# Mutational analysis of a minibinder against CbpM

The target was the chaperone modulatory protein CbpM from Burkholderiales.

Target sequence: MIATVLKSFPMDDSVLLSLQDIMRGCAQPETWVIELVQAGILEPLPAQAASPSEWRFASQALFTARAAWRLQHDLGVNLEGAALALDLISQLAELRAKLVRAGIEND

Starting binder sequence: MKIFYYNLSLSGFFGSKYMKKVEKRVDKVLKNMKSEEEKEKILEALIKVFKEVLSKMPDTEKNKVERFLIKGIIEMLEEKLEEVREAKKQ

Here is the predicted structure of the unmutated complex.
Amino acid sequence: MIATVLKSFPMDDSVLLSLQDIMRGCAQPETWVIELVQAGILEPLPAQAASPSEWRFASQALFTARAAWRLQHDLGVNLEGAALALDLISQLAELRAKLVRAGIEND
Amino acid sequence: MKIFYYNLSLSGFFGSKYMKKVEKRVDKVLKNMKSEEEKEKILEALIKVFKEVLSKMPDTEKNKVERFLIKGIIEMLEEKLEEVREAKKQ
Repeated sequence: MIATVLKSFPMDDSVLLSLQDIMRGCAQPETWVIELVQAGILEPLPAQAASPSEWRFASQALFTARAAWRLQHDLGVNLEGAALALDLISQLAELRAKLVRAGIEND
Repeated sequence: MKIFYYNLSLSGFFGSKYMKKVEKRVDKVLKNMKSEEEKEKILEALIKVFKEVLSKMPDTEKNKVERFLIKGIIEMLEEKLEEVREAKKQ
């Protein structure tokens, strides 16, 4: 439920996304995307890539970046708050999934 | 009855454990803030986020536990916000 509140539909994941793909998908500058990575909102693949130009992301990264953008712009949440909010929302979704699997909660 | 009791007991256990984890996570972030002004800003932002999530979540049996947890998060954040605002008056 909480995950479906965040607006976005995953794109085709047969191709990894570059930094520029995230920039275009969110209409935001390179510095903003780098801040998302530094805040832990996005994680590049592989994690040991040396420079931003070498970063690649799974297609789900665009969904997450757009959610962060909406939190910042629609709700006035700063980046640190967005990272915490997304983390707590993710943990709640995980708890719900655990309860559903155990037969305690309905889908 | 055993099934019903067992389910309620397990749900309450996981919910309580989750709430403690959330509060610890929030406290850790606040501890790293440089000023009471920053703490106030992040708490206000988080409250806004969770109120928005709650407002878009239908009040149905499917959502009952999740809505309860979100309300608990909001209450905890509001208590911390009051503490920060009182500290600023000192």

All complexes were modelled, and every binding outcome was predicted from them rather than measured.

## Binder helix 1 and the target surface around Q91

The first step assessed Y18W, and the binder was predicted to outperform the starting design. In helix 1, the tyrosine had rested against target Q91 and L95; tryptophan kept both contacts and also reached target L92. Its larger ring probably covered more of this leucine-rich surface. This variant became the baseline.

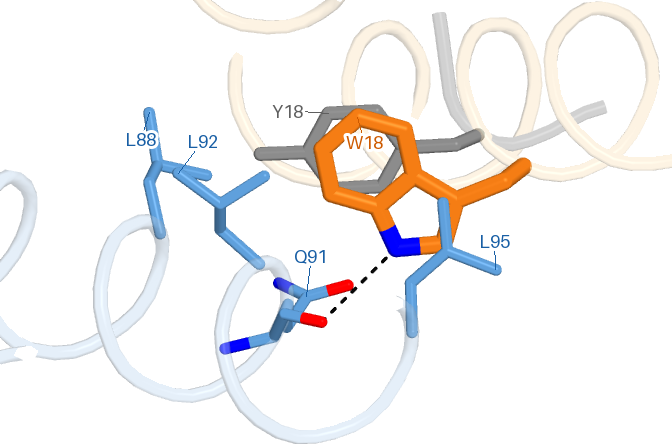
Y18W beside target L88, Q91, L92 and L95, with the old side chain in gray, the new one in orange and target residues in blue. Throughout, dashed lines are the polar contacts of just the one model drawn; some don't hold up in repeat predictions, and the text doesn't count them.

## The contact faces of the three binder helices

If tested together, I42L, A45R, K62G and V65A were expected to come out far behind the baseline. In helix 2, I42 had lain against target E80 and G81, and A45 against target V77, while K62 and V65 in helix 3 had grazed the target's C-terminal region. The variant could not be placed reliably. Crowding by arginine or loosening of the helix by glycine was plausible, but neither was isolated.

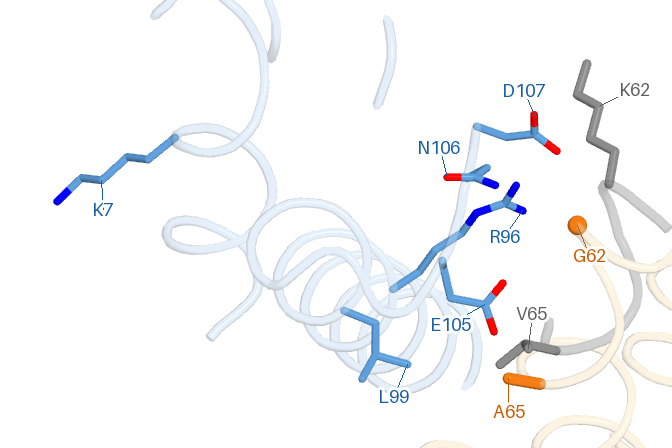
K62G and V65A near target R96, L99, E105, N106 and D107.

The computed effect of L10I, F14I, F50Y and L69I on binding was strongly detrimental. Binder L10 and F14 had made little contact, whereas F50 had sat against target L88 and I89, and L69 against target L92 and L95. No dependable complex emerged. A hydroxyl at position 50 or altered branching at 69 may have suited these nonpolar patches poorly.

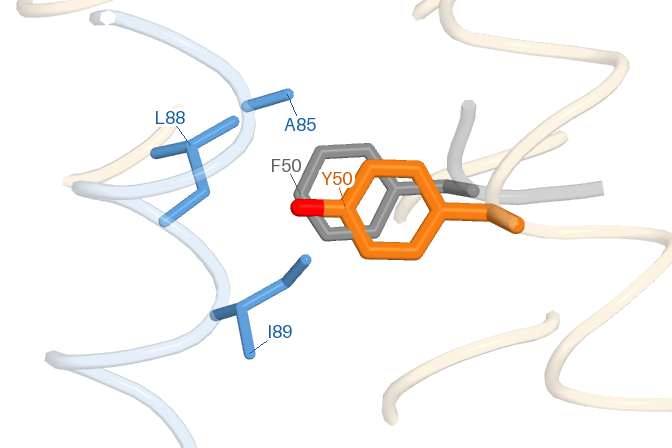
F50Y with target A85, L88 and I89.

Introducing K62E alone greatly decreased the binder's predicted affinity. The lysine had only brushed target R96, E105, N106 and D107, and with glutamate the binding geometry became uncertain. Repulsion from the target's acidic C-terminus was a possible cause, though one that might apply only in this sequence and pose.

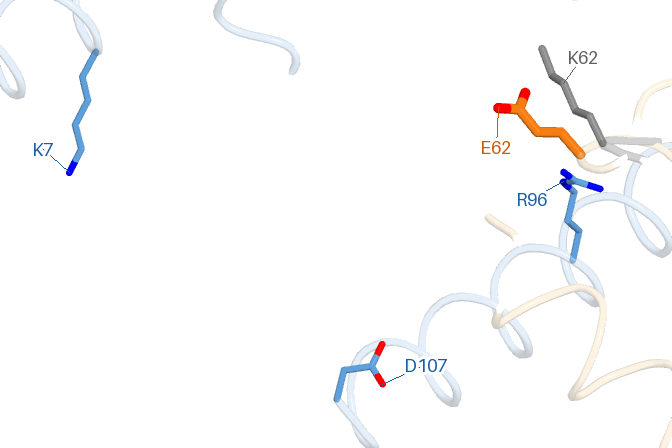
K62E with target K7, R96 and D107.

Given M1S, K21E, I42L and E79D, binding was expected to be diminished. Leucine at 42 exchanged close contact with target E80 and G81 for a light touch on G81 and L84, and position 21 in helix 1 lost its marginal contact with target Q91. Binder positions 1 and 79 had no lasting contacts in either form. The cause could not be separated, and the baseline still carried only Y18W.

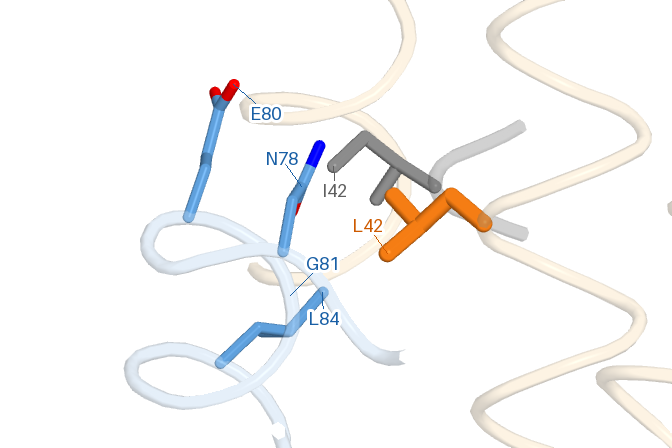
I42L among target N78, E80, G81 and L84.

## The target's N78 loop and C-terminal region

Once M33Q and V65I were introduced, the design became a tighter binder in the model. In the loop after helix 1, methionine had leaned on target E80, whereas glutamine formed hydrogen bonds to both N78 and E80. Isoleucine at 65 added target I104 to faint contacts with L99 and E105. Elsewhere, binder A45 moved from target V77 to L75, and binder V49 loosened from target L71. An amide seemed well matched to the polar site, although its contribution was not isolated. Both mutations were retained.

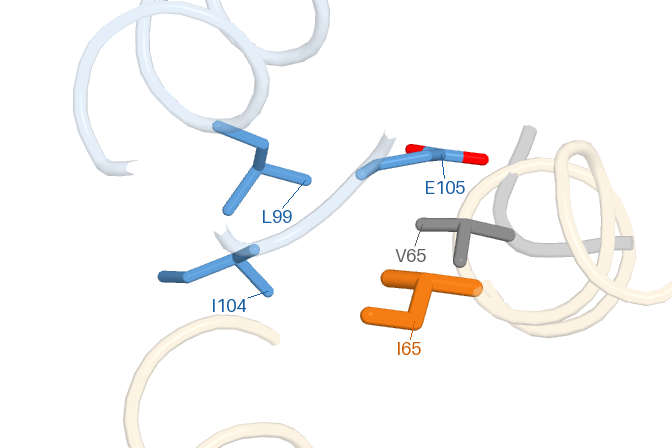
V65I beside target L99, I104 and E105.

The next step assessed Y6H with N63T, and the binder was predicted to perform much like the baseline. Position 6 in helix 1 gave up its packing against target I104, and position 63 in helix 3 lost glancing contacts with target R96 and E105. These peripheral interactions appeared to matter little. Neither mutation was kept.

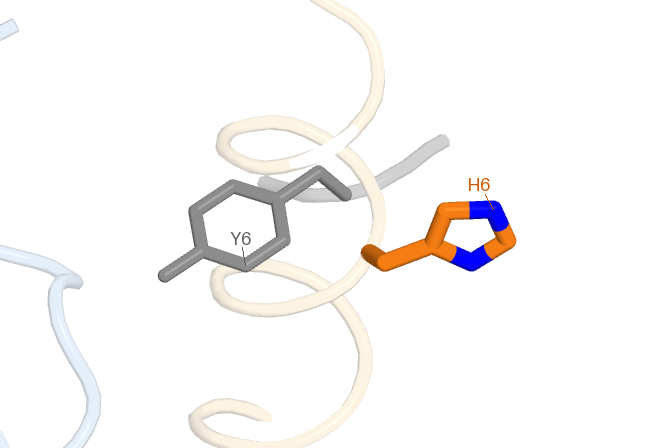
Y6H, with the old binder superimposed on the new pose and no target residue near enough to draw.

## Helices 1 and 2 and the binder loop between them

A variant bearing W18D, K41R, V49I and K56R was expected to come out behind the baseline. Aspartate at 18 lost the ring's contacts with target Q91, L92 and L95. In helix 2, R41 settled against target G76 and I49 against target L71 and L75, while position 56 remained unengaged. Replacing a large aromatic group with a small charged one probably outweighed any benefit from these closer contacts.

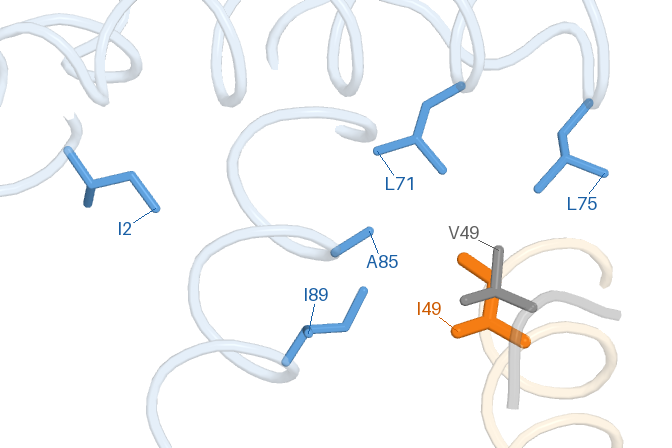
V49I among target I2, L71, L75, A85 and I89.

The modelled effect of I42L, M57I, K62E and K64L was favorable, although contacts at the mutated sites did not explain it. Binder L42 only skimmed target V77, N78 and G81; position 62 traded a salt bridge with target D107 for slight contact with target R96; and binder I57 and L64 had no stable partners. The pose shifted, however. Binder W18 gained a hydrogen bond to target Q91 in place of packing against Q91 and L95, binder N32 met target E80, and binder A45 returned from target L75 to V77.

All four mutations entered the baseline. Since I42L had appeared in two rejected combinations and K62E had fared very poorly alone, a mutation's value seemed to depend on the surrounding sequence.

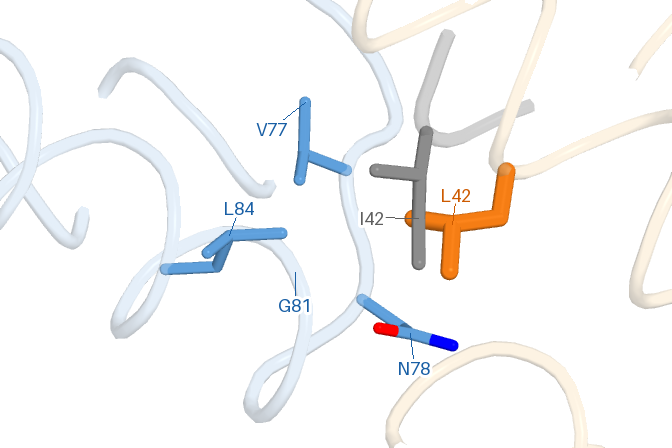
I42L with target V77, N78, G81 and L84.

Introducing K2Q, L10Q, Q33F and E62Y sharply decreased the computed affinity. Phenylalanine at 33 lay against target E80 but could not replace glutamine's hydrogen bonds to N78 and E80. Position 10 lost target L99, position 62 lost its slight contact with target R96, and position 2 stayed unengaged. In the shifted pose, binder W18 and N32 also lost their hydrogen bonds. New packing against target L95 and A85 apparently did not compensate for the missing polar interactions.

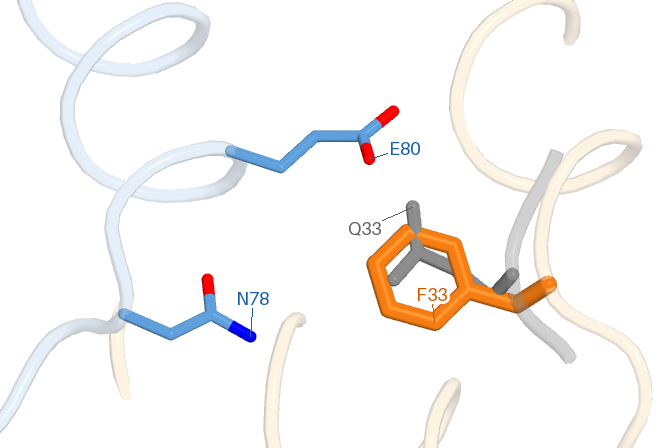
Q33F beside target N78 and E80, with the old binder overlaid on the new pose.

Given W18F and N32R, the model anticipated diminished binding. Phenylalanine contacted target Q91, L92 and L95 but lacked the indole NH that could donate a hydrogen bond to Q91. Arginine at 32, late in helix 1, replaced asparagine's hydrogen bond and packing at target E80 with a salt bridge. Either exchange could have been responsible, and the baseline kept W18 and N32.

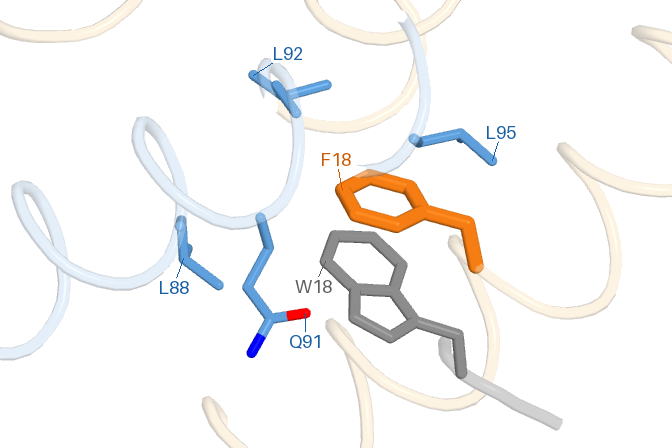
W18F against target L88, Q91, L92 and L95.

## Binder helix 2 and the target surface around L71 and L75

Once K2L, R25I, V49E and K56V were introduced, the design became a far weaker binder by prediction. Binder R25 had lain along target L84 and formed a salt bridge with D87, and binder V49 had packed against target L71 and L75; the two lysines had made little or no contact. No trustworthy pose was obtained. Removing the charge pair and placing a carboxylate among leucines were both likely liabilities.

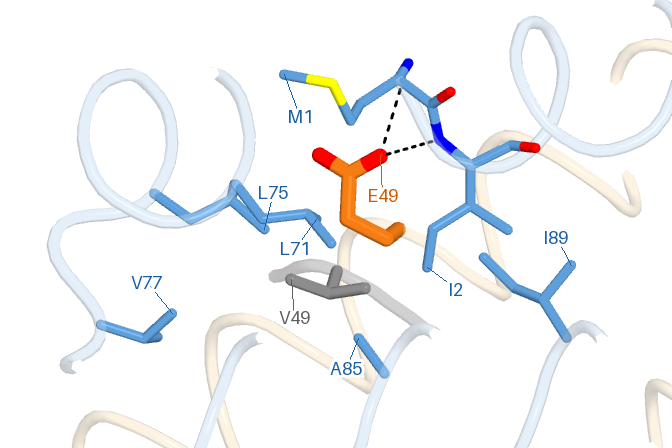
V49E near target L71, L75, V77, A85 and I89.

When K21E, A45G, V49A and E79D were assessed, the binder was predicted to outperform the baseline. Binder G45 only grazed target L75 and V77, as binder A49 did target L71 and L75. Yet binder K41 now met target G76, and binder L42 and L46 both closed on target V77, suggesting that smaller side chains let helix 2 settle against the target loop. Binder E21 and D79, previously part of a rejected combination, made no persistent contact. All four mutations were carried forward.

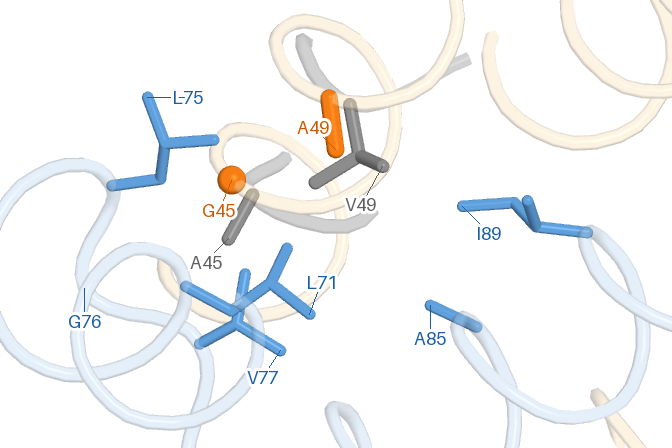
V49A and A45G facing target L71, L75, G76 and V77.

If tested, the combination of R25K, L42F, E52G and I73P was expected to fall far behind the baseline. Lysine at 25 preserved the contact with target L84 and the salt bridge to D87, but glycine at 52 abolished a salt bridge to target R70. Position 42 moved from target V77 to G81 and L84, and proline at 73 lost a faint contact with target L92. The binder shifted, losing the hydrogen bond from W18 to target Q91 despite added packing nearby. Proline may also have distorted helix 3, though no single cause was established.

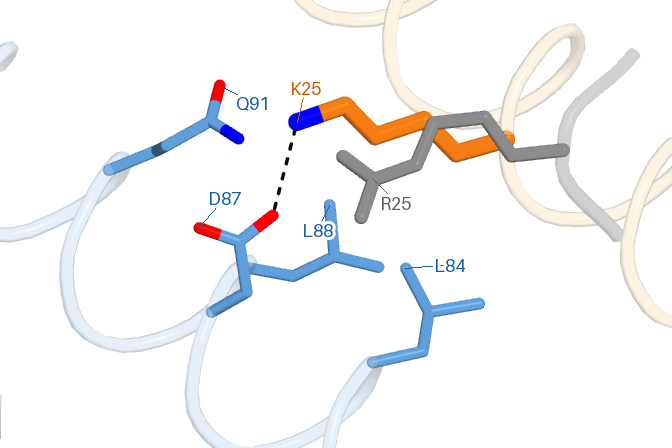
R25K beside target L84, D87, L88 and Q91.

The predicted effect of A49P alone was severely detrimental. Alanine had lightly touched target L71 and L75, whereas the proline variant had no well-defined placement. Because proline cannot donate a backbone hydrogen bond, it probably disrupted helix 2 where it faced the target.

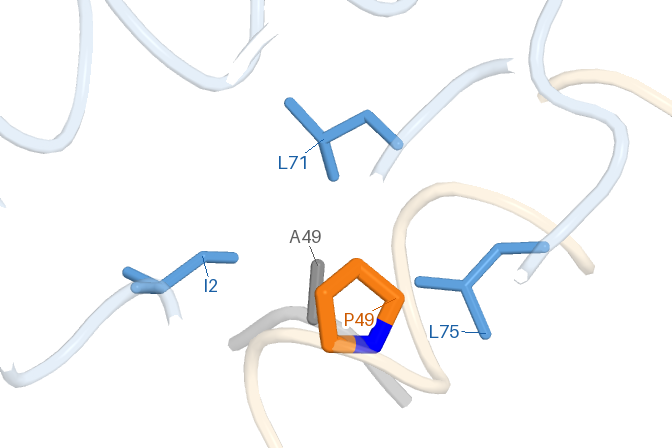
A49P with target I2, L71 and L75.

Introducing A49K decreased the modelled affinity. Lysine made fuller contact than alanine, lying against target L71, L75 and I89, but it brought bulk and charge to a nonpolar patch. The cost of accommodating these probably exceeded the value of the extra packing, and alanine was retained.

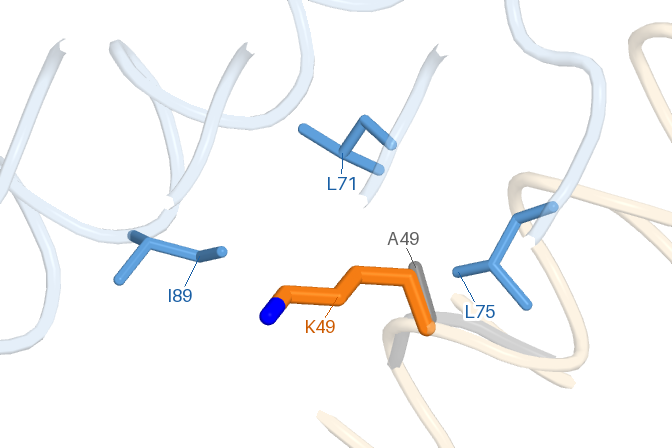
A49K against target L71, L75 and I89.

## The interface as a whole

The best design combined Y18W, K21E, M33Q, I42L, A45G, V49A, M57I, K62E, K64L, V65I and E79D. It was predicted to bind far better than the starting design, with a confidently modelled interface.

Final binder sequence: MKIFYYNLSLSGFFGSKWMKEVEKRVDKVLKNQKSEEEKEKLLEGLIKAFKEVLSKIPDTEENLIERFLIKGIIEMLEDKLEEVREAKKQ

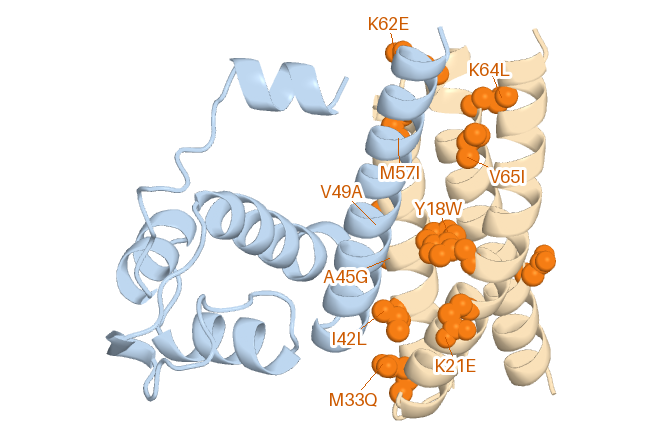
The final complex, with the target in pale blue, the binder in pale orange and side chains that differ from the start as orange spheres.

The predictions favored a hydrophobic face along the target helix from L84 to L99, supplied by binder W18, V22, V29, F50, V53, I65, L69 and I70. Tryptophan at 18 was the only improvement isolated by a single mutation, and it ultimately offered both packing and a hydrogen bond. Around this face, the preferred design placed amides at binder positions 32 and 33 against the target's N78 and E80 site, and paired binder R25, E52 and E66 with target D87, R70 and R96, respectively.

In helix 2, the predictions favored small residues at 45 and 49, adopted together, with leucines at 42 and 46 against target V77. They disfavored proline or charge at 49, along with combinations that removed the tryptophan, the amides or the salt bridges at 25 and 52. The preferred charge at 62 depended on context, and added contact alone was an unreliable guide to predicted affinity.